Side-chain substitutions in a nanobody directed at an SCP2 domain-containing protein

The target was an SCP2 domain-containing protein from Pseudonocardiaceae, with the sequence: MPDEPELGAFDAFARSIDIGKLDPGQFVRLIETMDMLGKAGTGVELSALRTSTFIRIIEQASVTQLDALMAHAVLRPVVLAELFERMGRHVKPGAPDLVLHWRFTGGCEAGGYDRYQTVIENGQCSSGIVQDRDPRATVTIVPTDFLKVATGNASAPLLFLRGRVKVKGDIPCVANFPNHFDLSSP

The starting binder was a nanobody (VHH), with the sequence: DVQLVESGGGLVQPGGSLRLSCAASGRSLSFLLAGWFRQAPGKEREFIGAINGVSGKKYYALSEKGRFTISRDNSKNTLYLQMNSLRPEDTAVYYCAAVDLFPGRKGLQLYWGQGTLVTVSS

Computed backbone of the complex, before any changes:
């Protein structure tokens, strides 16, 4: 049972960090260290955090810190995958069937986007980099804005009003998408 | 089918105040996310702030530095921008804009007013 207390201690330590006092470089190094230690098999990694702890880190991070993180070619997909994984675990009962395609700006793929697909089907939600389903909408968004919207720290209609989100297809579907998830918890 | 008409612009001296109005029609402000933008000569359109008609939550750009306040009067279906301590750099065309939070089959659409000119000069 030593691994179980160590993971709880890691989560408690992560929650104790004052994210707002880190400069952007320190913030990126913190996340990078977690990724490196996880790849080394220590169990210290983003996926070991409680969802509330993961969301708290994103909620507390400044735009400048998140932009620096999303500029990191290795960490960017790790962080996005973690957010999507937790979204899948927190989809609300009664969420409608839908398929969305995401285009995150500043990516290395064709057109300068990272591309993801989210599928909600029969009350289950999964996301990944394979876009094999026809989407109800395609959303182009800066990854920092996506992280903020997904964690309840930005309004999707406000981003649309400000021209920061581009939607091709079923706009009401996109506008209501965050309401299908309950990631908020203390 | 939302229409927005701004008024209240004009010439004001530095340090002065102005209150802009945006009369909405075709939809109650209670169903809109509505706010203000400005565009100074040679600059891109800049977000000032908005209010969510359902929740009443207000959003402000950091650049306004507490001098501008957004409010509304639902009985008059009018959005306001109170501008205090005006500076020459506040000279711009001010626009009201809105998004319908319950658009139905139309989808989210962005509605703009025609703008009202504010000039801050001695």
């Amino acid at each position: 049972m030593p691994d179980e207390p160590e993971l709880g201690a890691f989560d408690a330590f992560a929650r104790s960090i004052d994210i707002g006092k880190l400069d952007p470089g320190q913030f990126v190094r913190l996340i990078e260290t977690m990724d490196m230690l996880g790849k080394a098999g220590t169990g210290v990694e983003l996926s070991a955090l409680r969802t509330s702890t993961f969301i708290r880190i994103i909620e507390q991070a400044s735009v400048t810190q998140l932009d620096a993180l999303m500029a990191h070619a290795v960490l960017r997909p790790v962080v996005l995958a973690e957010l999507f994984e937790r979204m899948g675990r927190h989809v609300k009962p009664g969420a409608p069937d839908l398929v969305l395609h995401w285009r995150f700006t500043g990516g290395c793929e064709a057109g300068g986007y990272d591309r993801y697909q989210t599928v909600i089907e029969n009350g289950q939600c999964s996301s990944g980099i394979v876009q094999d389903r026809d989407p109800r909408a395609t959303v182009t968004i800066v990854p920092t804005d996506f992280l903020k919207v997904a964690t309840g720290n930005a309004s999707a209609p406000l981003l649309f009003l400000r021209g920061r989100v581009k939607v091709k297809g079923d706009i009401p579907c996109v506008a209501n998408f965050p309401n299908h998830f309950d990631l908020s918890s203390p | 089918d939302v229409q927005l008409v701004e008024s209240g612009g004009g010439l004001v001296q530095p340090g002065g105040s102005l209150r802009l109005s945006c009369a909405a029609s075709g939809r109650s402000l209670s169903f809109l996310l509505a706010g203000w933008f400005r565009q100074a000569p040679g600059k891109e359109r800049e977000f000032i702030g908005a209010i969510n008609g359902v929740s009443g939550k207000k959003y402000y750009a950091l650049s306004e530095k507490g001098r501008f306040t957004i409010s509304r009067d639902n009985s008059k279906n009018t959005l306001y921008l109170q501008m205090n301590s005006l500076r020459p750099e506040d000279t711009a065309v001010y626009y009201c804009a809105a998004v319908d939070l319950f658009p139905g089959r139309k989808g989210l659409q962005l509605y703009w007013g025609q703008g009202t000119l504010v000039t801050v000069s001695s």

The site on the target was largely helical and nonpolar, comprising A156, P157, L158, F160, L161, R162, I171, P172, V174, A175 and N176 in helices, S155 in a loop and V167 in a strand. All structures and binding effects described here were computed, and none was measured. Residues were numbered sequentially along each chain, without an antibody scheme. Each nanobody mutant was made from, and compared with, the baseline, meaning the best design up to that point.

The first mutant combined L33→Y in CDR1 with G104→Y in CDR3 and was predicted to weaken binding. Both substitutions added aromatic bulk, one in place of a flexible glycine. Neither this mutant nor the starting design could be placed reliably on the target, so contacts offered no explanation.

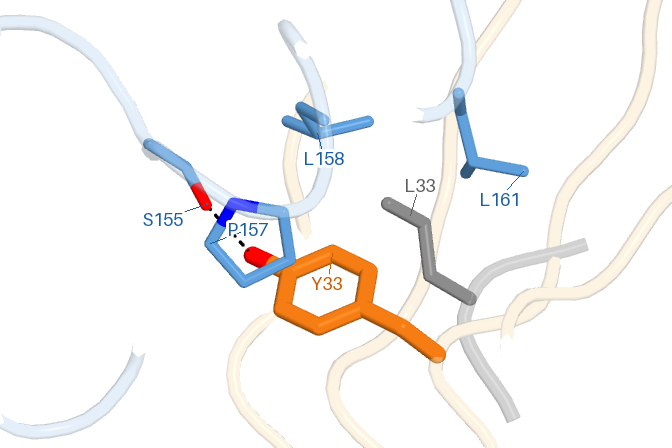
Binder substitution L33→Y, with the old side chain in gray, the new one in orange and target residues S155, P157, L158 and L161 in blue. Each close-up shows one of several predicted models, with close polar atoms joined by dashes; the text counts only contacts that most of the models share.

Pairing A98→I with L101→V, both in CDR3, was predicted to impair binding. One aliphatic side chain grew and the other shrank, and both became β-branched. The binding mode remained uncertain, leaving no contacts to interpret, and the starting design was kept.

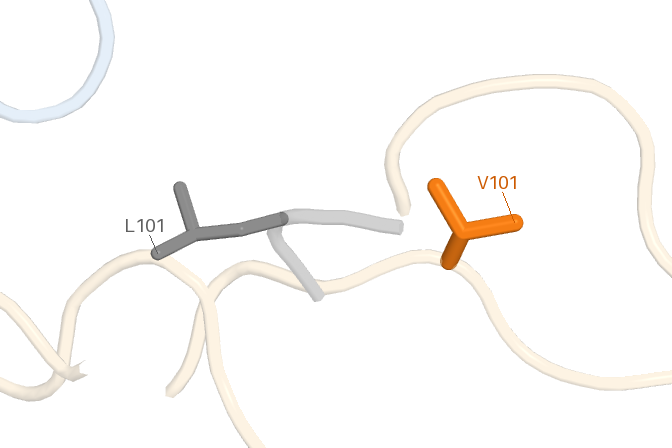
Binder substitution L101→V, with the old binder overlaid on the new pose and no target residue near enough to draw.

F102→D in CDR3 was predicted to strengthen binding, and this mutant became the baseline. The nanobody now adopted a defined position on the target, although D102 itself made no consistent contact with it. The benefit was presumably indirect: aspartate tolerates solvent better than phenylalanine and may have favored a different loop conformation.

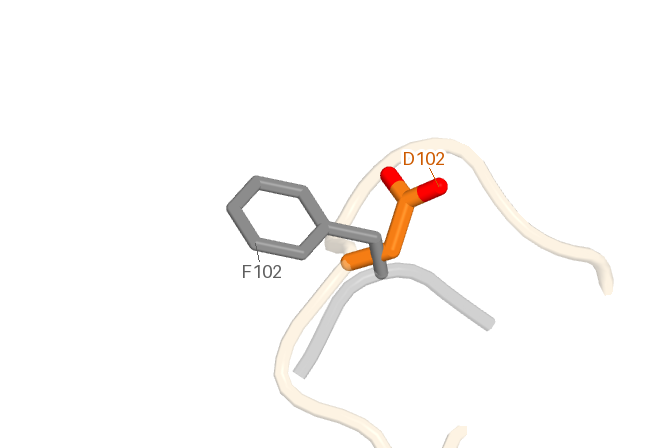
Binder substitution F102→D, with no target residue near enough to draw.

L108→G in CDR3 was predicted to weaken binding greatly. The leucine had rested against target F160 and A175, and without it the complex had no reliable arrangement. Because this substitution was made alone, it suggested that the loop needed to cover that nonpolar patch, although the added flexibility of glycine may also have contributed.

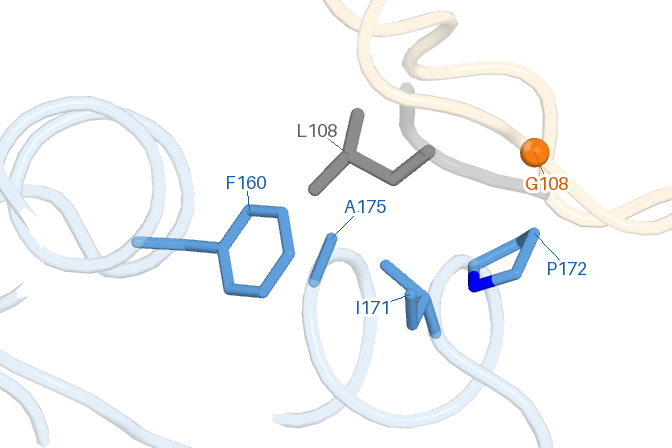
Binder substitution L108→G beside target F160, I171, P172 and A175.

Together, Y59→L in CDR2 and P103→V in CDR3 were predicted to impair binding severely. In the baseline, Y59 lay against target S155 and L158, and P103 against target N176, whereas the mutant had no well-defined placement. Loss of either the broad tyrosine ring or the backbone restraint of proline could have been responsible.

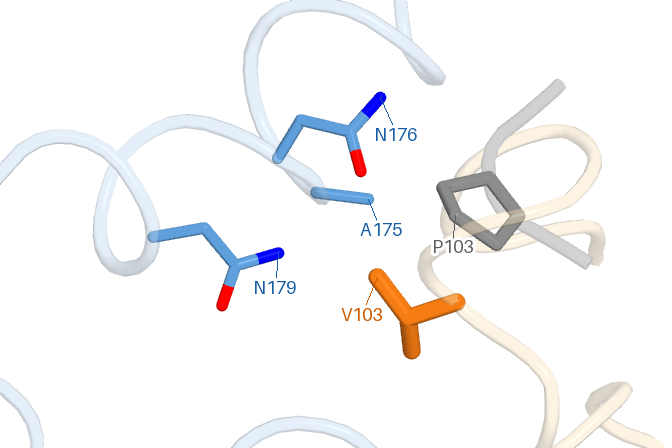
Binder substitution P103→V beside target A175, N176 and N179.

The CDR3 substitutions V99→G and G107→I were predicted to weaken binding sharply. V99 had contacted target L161, while G107 only grazed target P172. The mutant's orientation was uncertain. Removing the valine probably sacrificed hydrophobic contact, but that effect could not be separated from the addition of a side chain at 107.

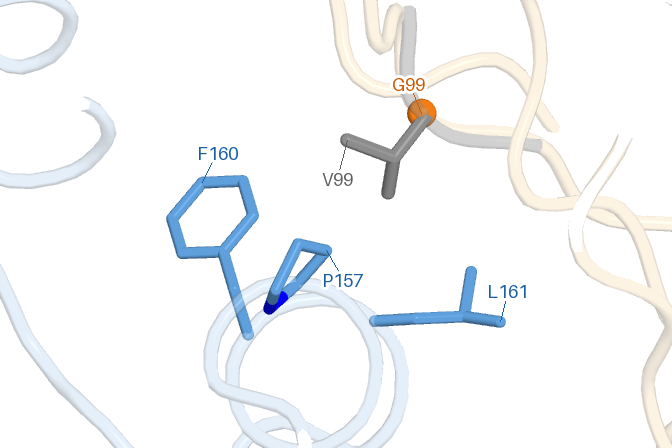
Binder substitution V99→G, overlaid on the earlier pose, with target P157, F160 and L161.

A mutant carrying Y59→T and L101→G was predicted to impair binding greatly. Y59 had covered target S155 and L158, and L101 had met the ring of target P157. No dependable interface remained. Threonine retains a hydroxyl but lacks the reach of tyrosine, and glycine has no side chain, so lost packing at either position was a plausible cause.

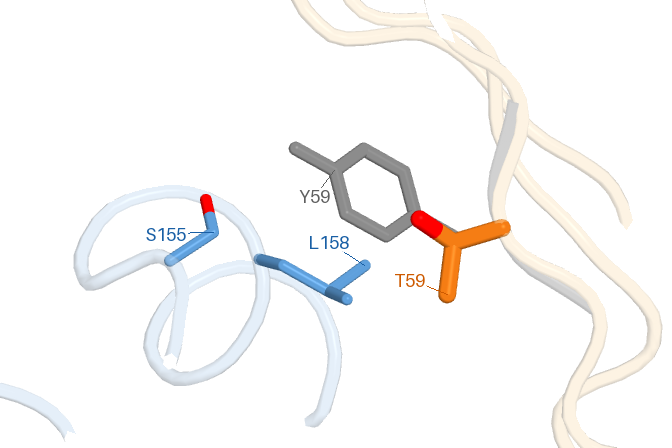
Binder substitution Y59→T, overlaid on the earlier pose, with target S155 and L158.

Introducing A98→F with L110→M in CDR3 was predicted to weaken binding substantially. Both original residues adjoined target L161, the alanine only marginally and the leucine more closely. The mutant could not be positioned with confidence. Phenylalanine may have been too large for its surroundings, though the more conservative methionine could not be excluded as a cause.

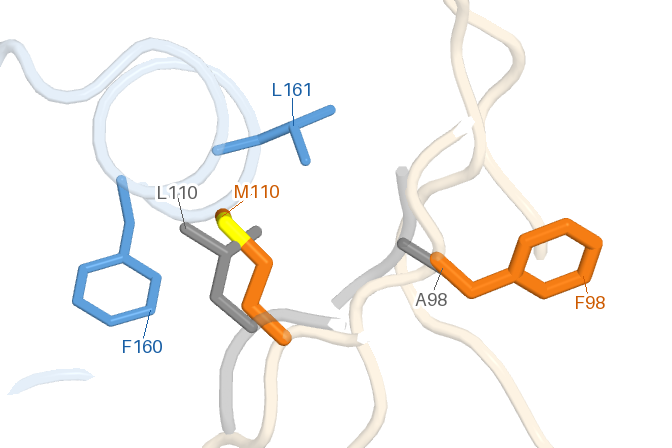
Binder substitutions L110→M and A98→F, overlaid on the earlier pose, with target F160 and L161.

The double substitution V99→Y and L110→Y was predicted to impair binding severely. The two aliphatic side chains had both packed against target L161, and no settled complex emerged when they were replaced. A pair of rigid phenolic rings may have crowded the space around that leucine, but neither was examined alone.

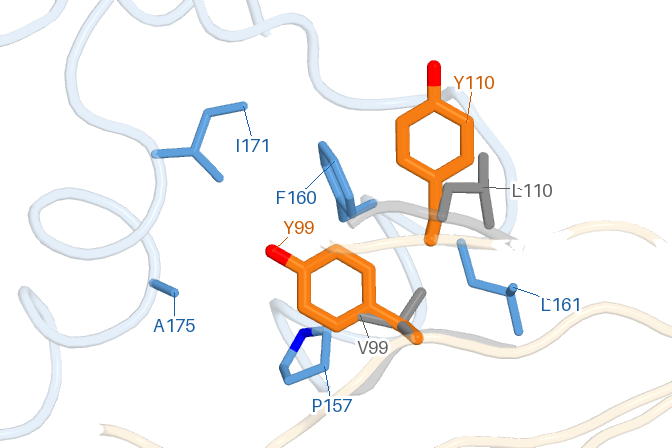
Binder substitutions V99→Y and L110→Y, overlaid on the earlier pose, with target P157, F160, L161, I171 and A175.

In CDR2, A50→K was predicted to weaken binding greatly. The alanine had been just within reach of target L158 and L161, and the lysine mutant lacked a credible binding mode. A long, charged side chain was probably hard to accommodate beside two leucines, where it would have to shed water with little compensation.

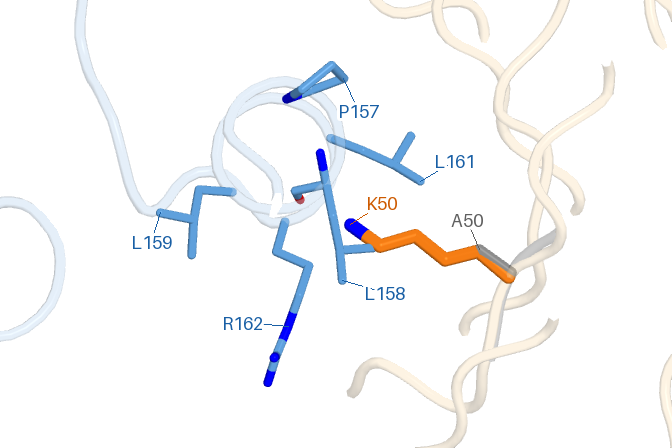
Binder substitution A50→K, overlaid on the earlier pose, with target P157, L158, L159, L161 and R162.

The combination of L108→M and L110→K was predicted to improve binding, and both joined D102 in the baseline. M108 preserved the contacts with target F160 and A175 and also reached P157. K110 still lay against target L161, but additionally packed against F160 and formed a hydrogen bond to its backbone. Lysine seemed suited to this position because its methylene chain could cover nonpolar surface while its amino group reached a carbonyl. Elsewhere, binder V99 gained contact with target P157, and binder L33 lost contact with P157 and L161. The gain could not be assigned to either substitution alone.

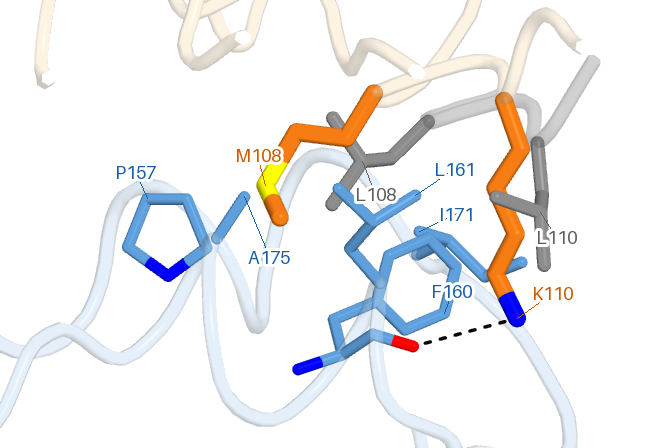
Binder substitutions L108→M and L110→K beside target P157, F160, L161, I171 and A175.

Y59→F together with K110→Y was predicted to impair binding heavily. The first removed the hydroxyl from the ring that met target S155 and L158. The second removed the lysine that contacted target L161 and hydrogen-bonded to the backbone of F160. Either polar group might have mattered, but the mutant's placement was too uncertain to tell.

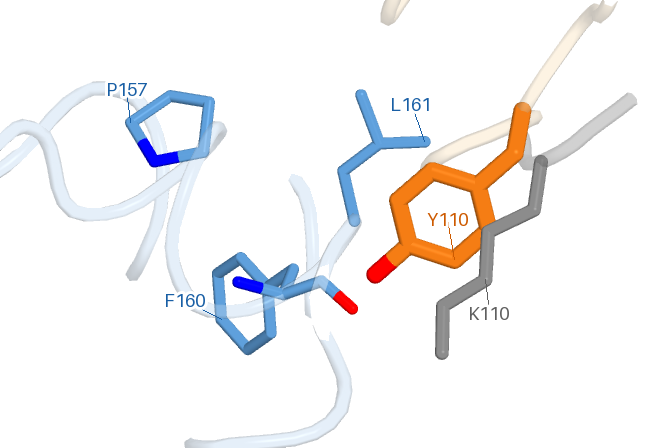
Binder substitution K110→Y beside target P157, F160 and L161.

The adjacent substitutions G107→W and M108→A were predicted to strengthen binding and were carried forward. G107 had only brushed target I171 and P172, whereas W107 spread across A156, P157, F160 and A175. A108 gave up the methionine's contacts and merely approached target I171, and binder P103 lost its contact with target N176. The tryptophan had apparently taken over the patch from its neighbor. This would explain why a small residue at 108 was tolerated here but not in L108→G, where position 107 had no side chain to compensate.

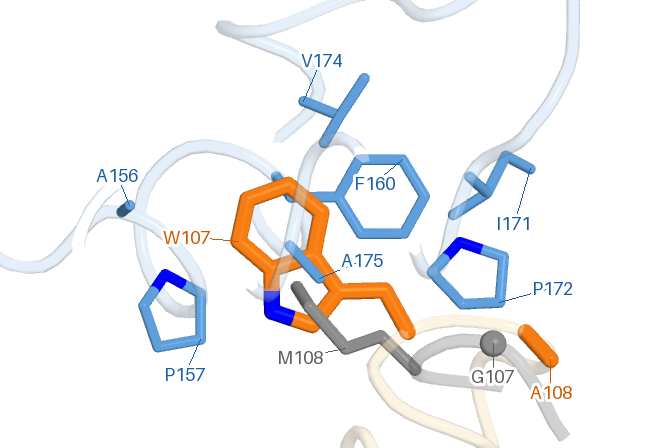
Binder substitutions G107→W and M108→A beside target A156, P157, F160, I171, P172, V174 and A175.

Combining L33→W with W107→V was predicted to weaken binding greatly. In this baseline, L33 contacted target P157 and L158, while W107 covered A156, P157, F160 and A175. The mutant had no clear docking geometry. Valine at 107 and alanine at 108 were probably too small to cover that patch, and tryptophan at 33 may also have crowded the helix.

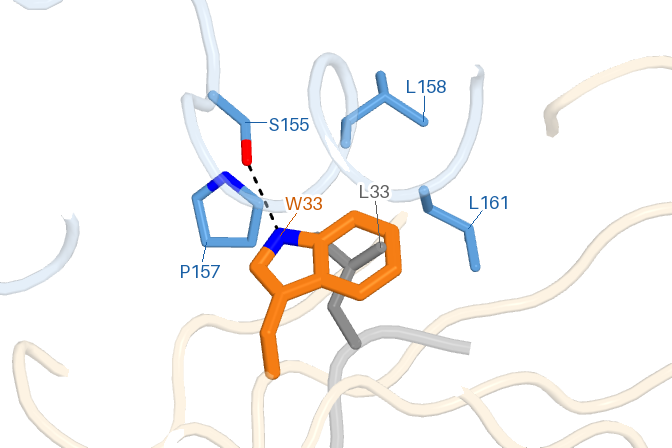
Binder substitution L33→W beside target S155, P157, L158 and L161.

W107→I with A108→W was predicted to improve binding, and the mutant replaced the baseline. W108, in place of an alanine that scarcely reached target I171, took up the contacts with A156, P157, F160 and A175 and extended to I171 and V174. I107 settled alongside it on target P172 and A175, while binder V99 lost a contact with target F160. The pair appeared to bridge the two helical segments more fully, although their contributions were not isolated. Isoleucine at 107, seen earlier with V99→G, was thus acceptable in this context.

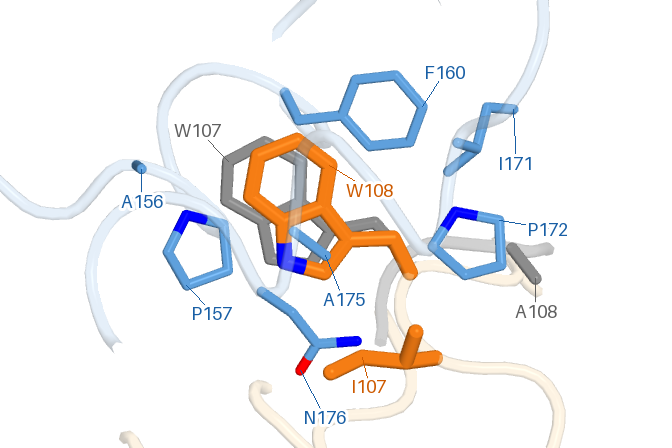
Binder substitutions W107→I and A108→W, with the old binder overlaid on the new pose, beside target A156, P157, F160, I171, P172, A175 and N176.

This mutant was the best design overall, with a confidently modelled interface. Its substitutions, F102→D, G107→I, L108→W and L110→K, were together predicted to strengthen binding greatly relative to the start. Its sequence was: DVQLVESGGGLVQPGGSLRLSCAASGRSLSFLLAGWFRQAPGKEREFIGAINGVSGKKYYALSEKGRFTISRDNSKNTLYLQMNSLRPEDTAVYYCAAVDLDPGRKIWQKYWGQGTLVTVSS

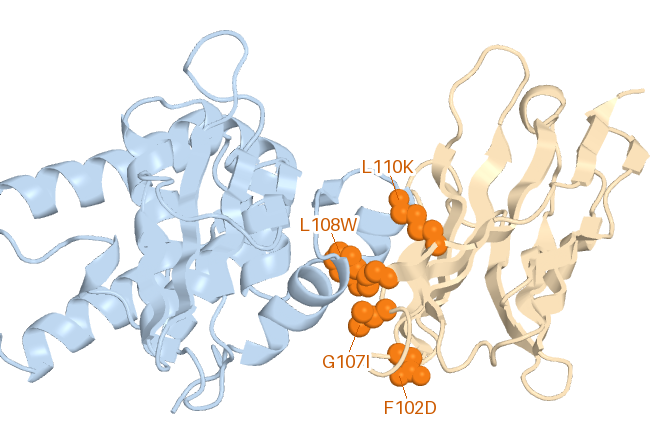
The whole final complex, with the target in pale blue, the binder in pale orange and side chains differing from the start as orange spheres.

The predictions favored a binder that laid a large hydrophobic side chain across target F160 and A175. Either position 107 or 108 could supply it, and the best arrangement was tryptophan at 108 beside isoleucine at 107. They also favored lysine at 110, introduced as part of a pair, which combined nonpolar packing with a hydrogen bond to the F160 backbone. Away from the contact surface, aspartate was preferred to phenylalanine at 102.

In the rest of the modelled interface, aliphatic binder residues L33, V99 and L101 gathered around target P157, and binder F37, A97, V99, K110 and W112 surrounded target L161. Binder Y59 covered target S155 and L158, while framework F47 met L158 and, with F37, R162. The framework residues and A97 were never varied, and positions 33, 59, 99 and 101 changed only in double mutants, so the case for keeping each was suggestive. The predictions disfavored leaving both 107 and 108 small, placing lysine at 50 beside the target's leucines and, with less certainty about the individual positions, introducing aromatic bulk at 33, 98, 99 or 110.